Scientist: The target is a PE family protein from Amycolatopsis sacchari: MSDTAEYYTKLRDRAAKLAQSLDDAVVALAVTHIDVEEIGKGDIGDEAEMSETSLEDLRRCVANAAFHVRMAEQINNSYLRDLSGYLENLGLDVTRASSGRAG

The starting binder is an antibody Fv: VH: EVQLVESGGALVQPGRSLRLSCAASGFTFDDRAFHWVRQAPGKGLEWVSGIRTVTGEIGYADSVKGRFTISRDNAKNSLYLQVNSLRAEDTALYYCVKQDGPEVDPGTGVSYNVYWGQGTLVTVSS VL: DIVMTQFPLSLPVTPGEPASISCRSSQSFYYNKRRAYLDWYLQKPGQSPQLLIYLVSVRASGVPDRFSGSGSGTDFTLKISRVEAEDVGVYYCMQSSEGLTFGQGTRLEIK

Backbone model:
Amino acid sequence: MSDTAEYYTKLRDRAAKLAQSLDDAVVALAVTHIDVEEIGKGDIGDEAEMSETSLEDLRRCVANAAFHVRMAEQINNSYLRDLSGYLENLGLDVTRASSGRAG
Amino acid sequence: EVQLVESGGALVQPGRSLRLSCAASGFTFDDRAFHWVRQAPGKGLEWVSGIRTVTGEIGYADSVKGRFTISRDNAKNSLYLQVNSLRAEDTALYYCVKQDGPEVDPGTGVSYNVYWGQGTLVTVSS
Amino acid sequence: DIVMTQFPLSLPVTPGEPASISCRSSQSFYYNKRRAYLDWYLQKPGQSPQLLIYLVSVRASGVPDRFSGSGSGTDFTLKISRVEAEDVGVYYCMQSSEGLTFGQGTRLEIK
């Protein structure tokens, strides 16, 4: 019991760290997509011009990367939810701030 | 249709407790965080507490630490705030807020959504 | 803690004229050179707040292009190129890098 519960707690903690990293990557790709759109509108860069076709390809690459990272995030979040639920059913606390009991 | 409906606000005497609830519907649990934000009558917005959906990390404003407890029930798609030792300065309309992260939609580009409920009124009066 | 300070707190405008609202943070919280977790919200009379701008300058879905956001360092600005009657309400800036912190609000009114 104790060793098994400790093992699943470590897995949950690793999945939570991965969830944060994937979330950061989704945000970074969203910001990159915004920046590529601003380049295409002529808001940035006037001397090292990319063709409209090259900018569209770059935009597609960023969007595809974001889609796949988002899918990985959703899979890992489902895994994390399952791990957290398992630990709660064993009567173990999930990650929480040191505060009063939830109602 | 995303909906957040708060309840549990009441008129109470100082020192009493209430449990505020927020029922969420019309979406999945792929958001970044839920929050409670309050607004005293005629005043601005004040963050009270938040909980990150996936990790369960919790934060509180200094003004409510030790008195308020945020919690979430994923099975019921609900957010809660236990408000204890209420003071006159806690009088406010309490909003439930769902913060989704920015995402890239291949068809429309980047989207980012923050949803607010209608609020539930807590009045603390002697 | 990051403190957000808005100027002005009250902004009477003539319809059709531009408006500008400033927000200053007590410290930098930029994600990168151009982006920070800085939002602008509008709370119309009797309504819940609604998102206008996120990541300093990105308009939320359905927000008219007369609204624009900008920022540099600790200074952020919301501009309305031509104020319309539907724009009346209280505008808030908000950071979400460390918890959430709102500015005090700017009440925009038609004079």

What does the site look like?

Colleague: It is largely helical. The target's Val27, Ala30, Val31 and Ile34 offer a nonpolar surface, with Asp23, Asp35, Glu38 and Arg70 supplying charges around it. Binder residues carry H: for heavy or L: for light, numbered sequentially along each chain, and unprefixed residues are the target's. All structures and effects here are computed, not measured by experiment.

Scientist: Taking the starting Fv as the working design, is L:p.Arg34Lys likely to strengthen binding?

Colleague: No, it is probably neutral. In CDR-L1, arginine forms a salt bridge with Glu38 and rests against Ile44. Lysine keeps only the bridge, which suggests the Ile44 contact adds little. The working design stays.

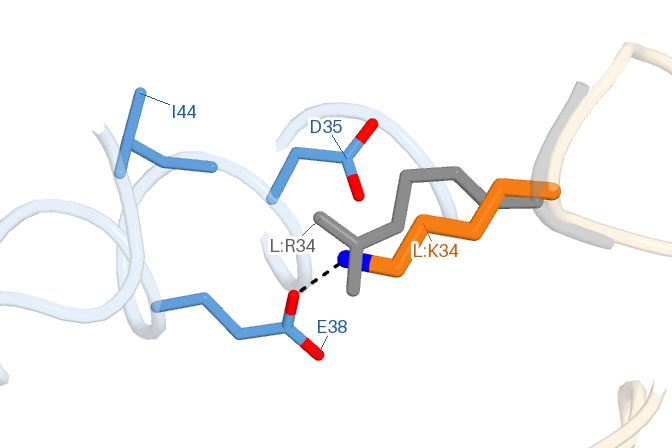
L:p.Arg34Lys beside Asp35, Glu38 and Ile44, with the old side chain gray, the new one orange and target residues blue. Throughout, dashed lines are the polar contacts of just the one model drawn; some don't hold up in repeat predictions, and the text doesn't count them.

Scientist: Is predicted binding diminished in the H:p.Val110Phe design?

Colleague: Yes, diminished. This CDR-H3 valine nestles against Ala30, His33 and Ile34. Phenylalanine loses His33, while H:Arg52 loses its hydrogen bond to Gln20 and L:Tyr31 leaves Ala28. The ring may be too bulky to sit against the helix without disturbing the fit elsewhere, and valine is retained.

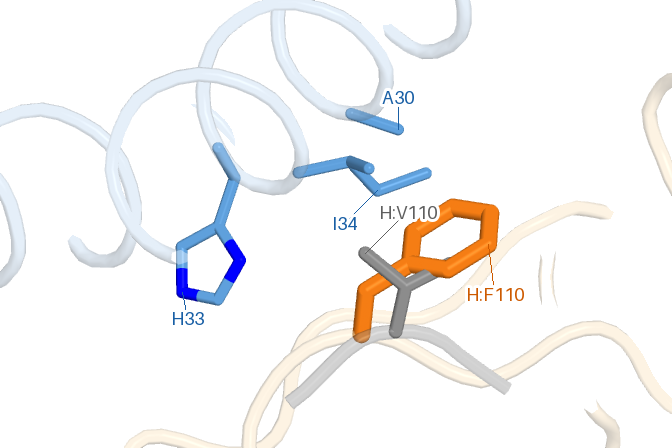
H:p.Val110Phe with Ala30, His33 and Ile34.

Scientist: Summarise the expected consequence of H:p.Arg32Leu.

Colleague: Unaltered binding is expected. The CDR-H1 arginine lies against Asp23 and forms a salt bridge with it, whereas leucine only grazes that residue. This bridge appears dispensable, perhaps because an exposed ion pair gains little over contact with water. The working design is unchanged.

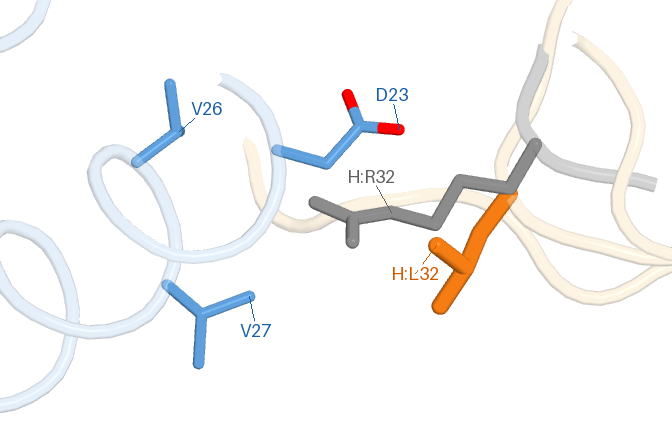
H:p.Arg32Leu near Asp23, Val26 and Val27.

Scientist: Is the L:p.Val58Ile design predicted to bind more tightly than the working design?

Colleague: No; predicted binding is weaker, so valine stays. Both residues meet Ile34 from CDR-L2, and L:Tyr31 even gains a contact with Val27. The contacts don't explain the loss.

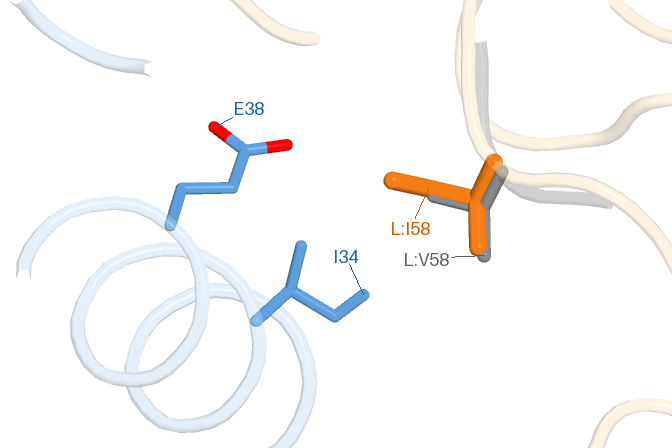
L:p.Val58Ile with Ile34 and Glu38.

Scientist: Is H:p.Phe29Asp likely to strengthen binding?

Colleague: No, probably neutral. Neither the ring nor the carboxylate holds a steady contact with the target from this CDR-H1 position, which may be why such a different side chain changes so little. It is not carried forward.

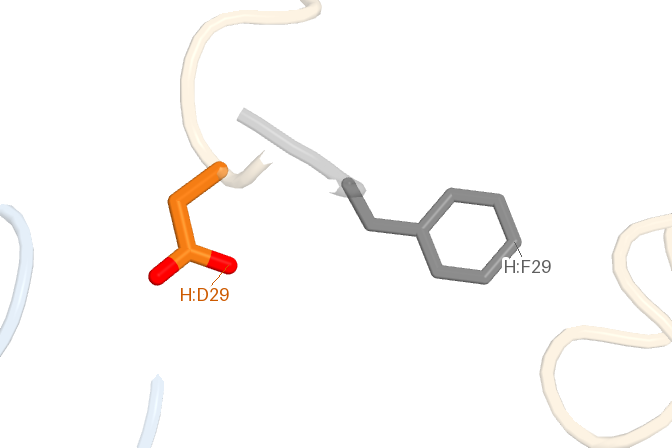
H:p.Phe29Asp, with the old binder laid onto the new pose and no target residue close enough to draw.

Scientist: Does modelled binding diminish with H:p.Val104Ile?

Colleague: No, it is undiminished in the model, though no better. This CDR-H3 valine sits among Ala30, His33, Ala63 and Ala66. Isoleucine keeps those and adds Leu29, but L:Tyr31 loses Ala28 and L:Arg35 loses Val31. The gain and losses may cancel, and the working design stands.

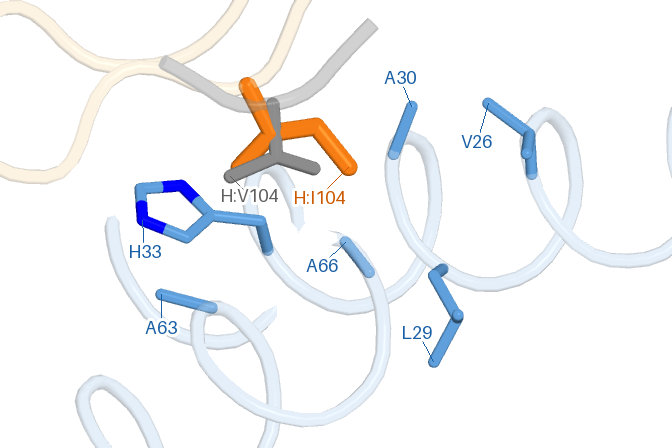
H:p.Val104Ile among Val26, Leu29, Ala30, His33, Ala63 and Ala66.

Scientist: What is the predicted consequence of combining H:p.Phe29Asn and H:p.Arg32Lys?

Colleague: Predicted binding is unaltered. Asparagine, like phenylalanine, makes no lasting contact. Lysine lies less closely against Asp23 than arginine does, but forms salt bridges with both Asp23 and Glu73. Elsewhere, H:Ile58 gains a contact with Thr95 and backbone hydrogen bonds to Arg96 and Ser98, while H:Val104 loses Ala63. With no net benefit, neither replacement is kept.

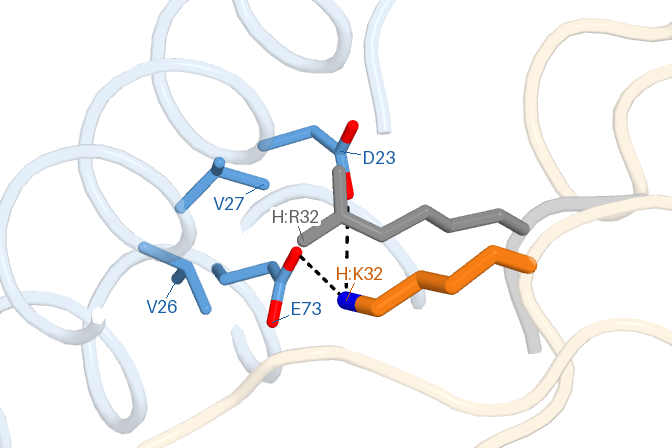
H:p.Arg32Lys with Asp23, Val26, Val27 and Glu73.

Scientist: With H:p.Phe29Asn and H:p.Val104Ile together, is tighter binding expected?

Colleague: No, expected binding is essentially unchanged. Asparagine now brushes Arg70, and isoleucine trades Ala63 for Leu29 while keeping Ala30, His33 and Ala66. That looks like an even exchange, so the starting Fv remains the working design.

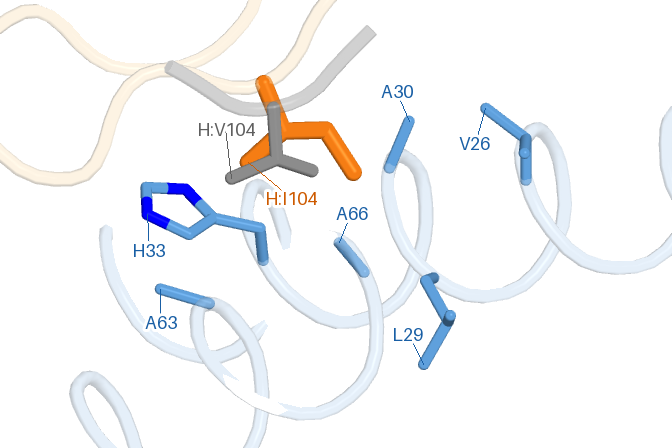
H:p.Val104Ile in the paired design, among Val26, Leu29, Ala30, His33, Ala63 and Ala66.

Scientist: Are H:p.Asp105Tyr and L:p.Tyr30Leu together likely to strengthen binding?

Colleague: Yes, likely, and this becomes the working design. Neither position, in CDR-H3 and CDR-L1 respectively, holds a steady target contact before or after. The pose shifts, though: H:Gly56 forms a backbone hydrogen bond with Arg96, H:Ile58 pairs with the backbone of Arg96 and Ser98, and L:Tyr31 leaves Ala28.

The benefit seems indirect and cannot be assigned to either replacement. The H:Ile58 bonds also appear in the neutral design containing H:p.Arg32Lys, so they alone don't account for it.

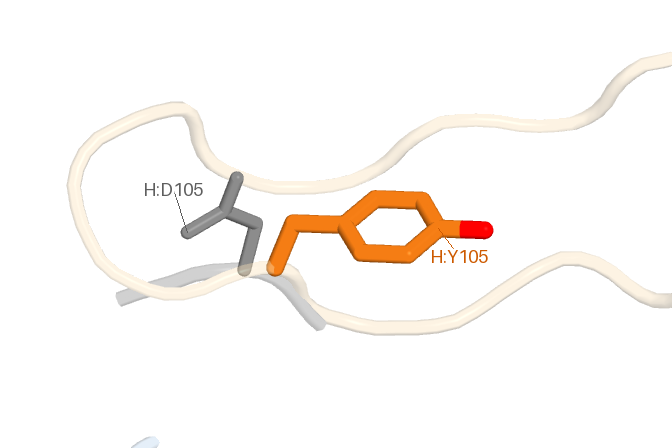
H:p.Asp105Tyr, with no target residue near enough to draw.

Scientist: Is binding predicted to diminish with L:p.Ser96Glu?

Colleague: Yes, it is predicted to fall, and serine stays. The CDR-L3 serine skims the target's Arg101, but glutamate forms no salt bridge there, nor any steady contact. The pose moves, H:Val54 trades Leu80 for Ala19, H:Arg52 leaves Ala102, and the bond from H:Gly56 to Arg96 disappears. The longer, charged side chain may unsettle the fit along the target's C-terminal loop.

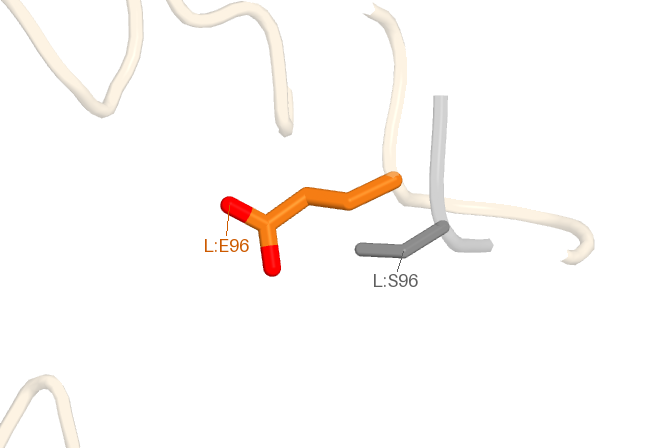
L:p.Ser96Glu, with no target residue within drawing range.

Scientist: Summarise the modelled effect of H:p.Gly101Arg.

Colleague: Enhanced binding in the model, so it joins the working design. Glycine has no side chain and no steady contact at this CDR-H3 position. Arginine forms salt bridges with Asp23 and Glu73 and lies across Val26 and Val27, although H:Val54 loses Leu80. It plausibly suits this spot because its hydrocarbon stem can cover the valines while its charged tip reaches both acids.

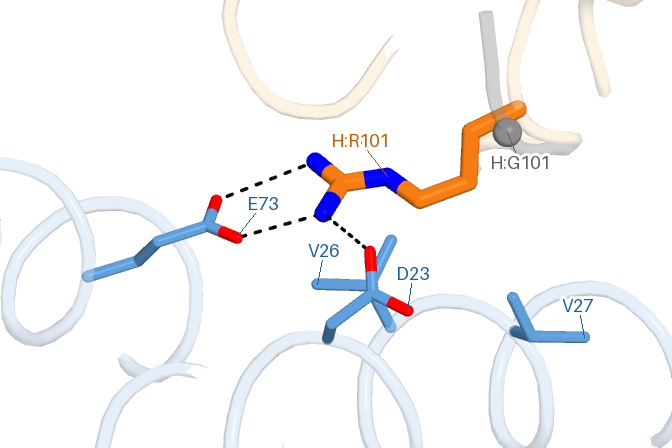
H:p.Gly101Arg with Asp23, Val26, Val27 and Glu73.

Scientist: Is a design with H:p.Glu103Thr and H:p.Val104Ile predicted to bind more tightly than the working design?

Colleague: No, predicted binding is essentially unchanged. Threonine keeps glutamate's contact with Val26 and adds Arg70. Valine here touches Ala30 and His33 and has a backbone hydrogen bond to Arg70; isoleucine loses that bond but adds Leu29 and Ala66. H:Arg32 also gains a salt bridge with Asp24, and H:Arg52 a hydrogen bond to Gln20. The extra contacts bring no evident advantage, and the pair is left out.

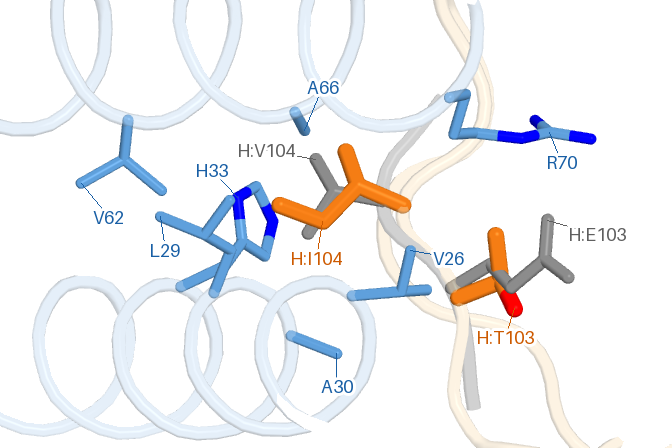
H:p.Glu103Thr and H:p.Val104Ile with Val26, Leu29, Ala30, His33, Val62, Ala66 and Arg70.

Scientist: Is H:p.Val104Leu likely to strengthen binding?

Colleague: Yes, likely, and the working design takes it up. Leucine gives up Ala30 and the backbone bond to Arg70, keeps His33, and reaches Val62, Ala63 and Ala66. Isoleucine is the same size, yet reaches Val62 in none of its designs. Shape is the probable difference: leucine branches farther from the backbone, which may let it fill this nonpolar patch better.

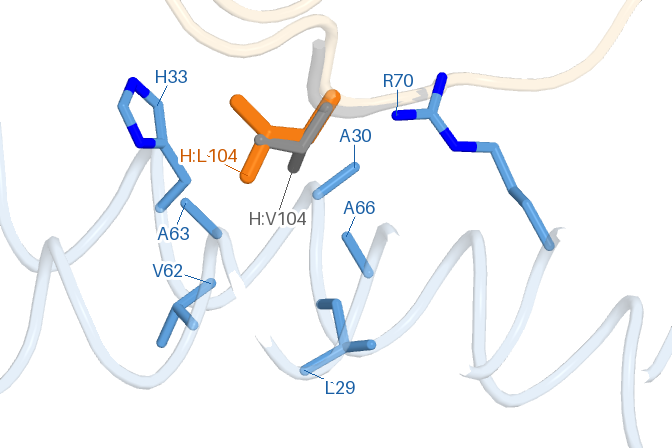
H:p.Val104Leu among Leu29, Ala30, His33, Val62, Ala63, Ala66 and Arg70.

Scientist: Is expected binding diminished in the L:p.Arg35Met design?

Colleague: Yes, diminished, so arginine is retained. From CDR-L1 it forms salt bridges with Asp35 and Glu38. Methionine is long but uncharged and touches only Val31, while L:Arg34 loses Ile44 and L:Leu55 loses Val31. A nonpolar contact apparently cannot make up for a positive charge beside these acids.

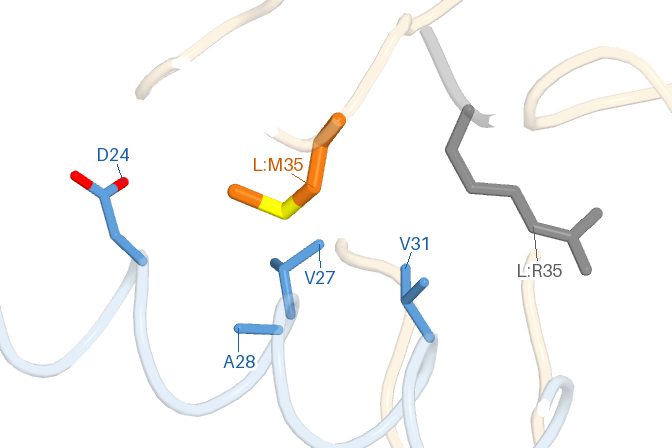
L:p.Arg35Met near Asp24, Val27, Ala28 and Val31, with the old binder laid onto the new pose.

Scientist: What is the computed consequence of H:p.Val54Asn?

Colleague: Computed binding is unaltered. In the working design, this CDR-H2 valine leans on Asn77 and Leu80. Asparagine makes only glancing contact with those, Arg12 and Ala19, while L:Arg34 gains a salt bridge with Glu38. Either the close fit matters little or the bridge offsets its loss. Valine stays.

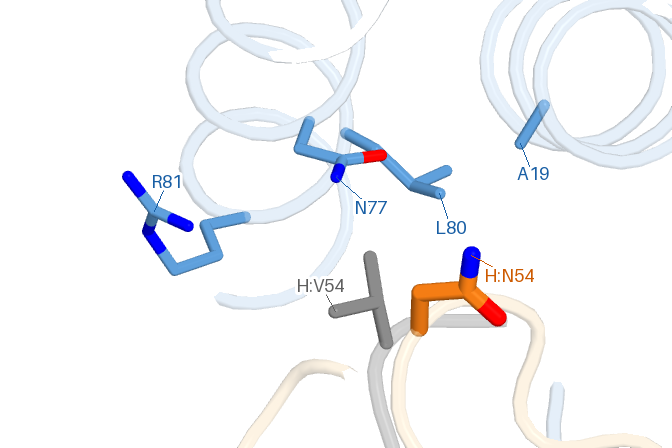
H:p.Val54Asn near Ala19, Asn77, Leu80 and Arg81.

Scientist: Should H:p.Arg52Gln with H:p.Glu103Asp give tighter predicted binding?

Colleague: No; predicted binding is weaker, and both are set aside. The CDR-H2 arginine forms a salt bridge with Asp23 and rests on Ala102, whereas glutamine just skims Ala102 and Gly103. Aspartate keeps glutamate's Val26 contact and Arg70 bridge, but lies less snugly against Arg70. H:Leu104 loses Ala63, although H:Asp30 gains a bridge to Arg81 and H:Tyr105 meets Arg70. Losing the Asp23 bridge is a plausible cause, but the two replacements cannot be separated.

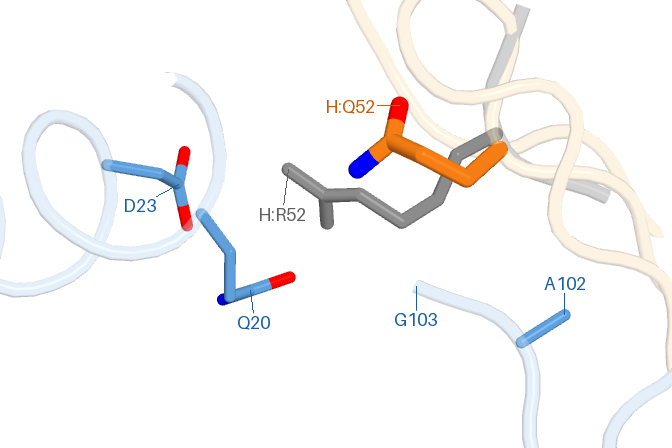
H:p.Arg52Gln with Gln20, Asp23, Ala102 and Gly103.

Scientist: Is H:p.Arg101His likely to strengthen binding?

Colleague: No, it probably weakens it greatly. Histidine keeps Val26 and hydrogen-bonds to Asp23, but loses Val27 and both of arginine's salt bridges. H:Glu103 now sits close to the like-charged Glu73, and H:Leu104 loses Ala63, though H:Tyr105 gains Arg70. Shorter and mostly neutral, histidine seems unable to span the acids or offset their charge. Arginine stays.

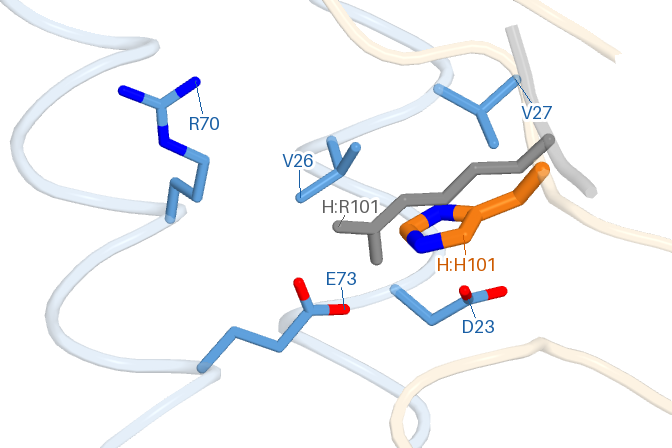
H:p.Arg101His with Asp23, Val26, Val27, Arg70 and Glu73.

Scientist: Which design is best overall?

Colleague: The one carrying H:p.Gly101Arg, H:p.Val104Leu, H:p.Asp105Tyr and L:p.Tyr30Leu. It is predicted to bind far better than the starting Fv, with a confidently modelled interface.

Its sequence is: VH: EVQLVESGGALVQPGRSLRLSCAASGFTFDDRAFHWVRQAPGKGLEWVSGIRTVTGEIGYADSVKGRFTISRDNAKNSLYLQVNSLRAEDTALYYCVKQDRPELYPGTGVSYNVYWGQGTLVTVSS VL: DIVMTQFPLSLPVTPGEPASISCRSSQSFLYNKRRAYLDWYLQKPGQSPQLLIYLVSVRASGVPDRFSGSGSGTDFTLKISRVEAEDVGVYYCMQSSEGLTFGQGTRLEIK

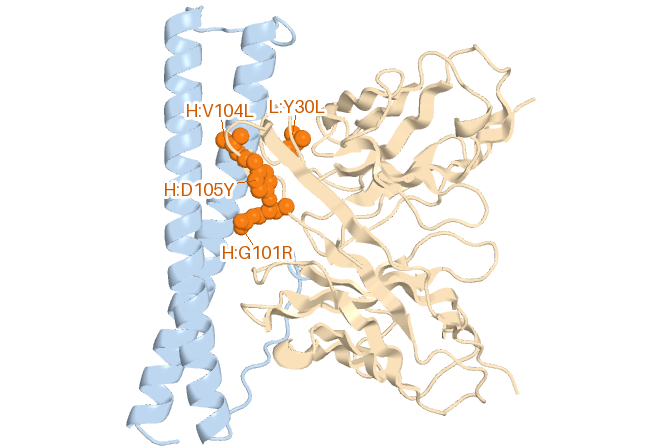
The whole final complex, with the target pale blue, the binder pale orange and side chains that differ from the start shown as orange spheres.

Scientist: What does this target want from a binder?

Colleague: The predictions favor well-fitted nonpolar side chains on its helices, with positive charges reaching the neighbouring acids. In CDR-H3, that means H:Arg101 covering Val26 and Val27 and bridging Asp23 and Glu73, H:Leu104 reaching Val62, and a compact H:Val110 against Ala30, His33 and Ile34. In the light chain, they favor L:Arg35 facing Asp35 and Glu38, and L:Val58 against Ile34.

More tentatively, they support keeping H:Arg52 with H:Glu103, which bridge Asp23 and Arg70, and H:Tyr105 with L:Leu30, whose joint introduction accompanies backbone pairing between CDR-H2 and the target's C-terminal loop. H:Phe29, H:Arg32, H:Val54 and L:Arg34 appear tolerant of the replacements tried.

The predictions disfavor extra bulk at H:Val110 or L:Val58, glutamate in place of L:Ser96, and loss of the charge at L:Arg35 or, above all, H:Arg101.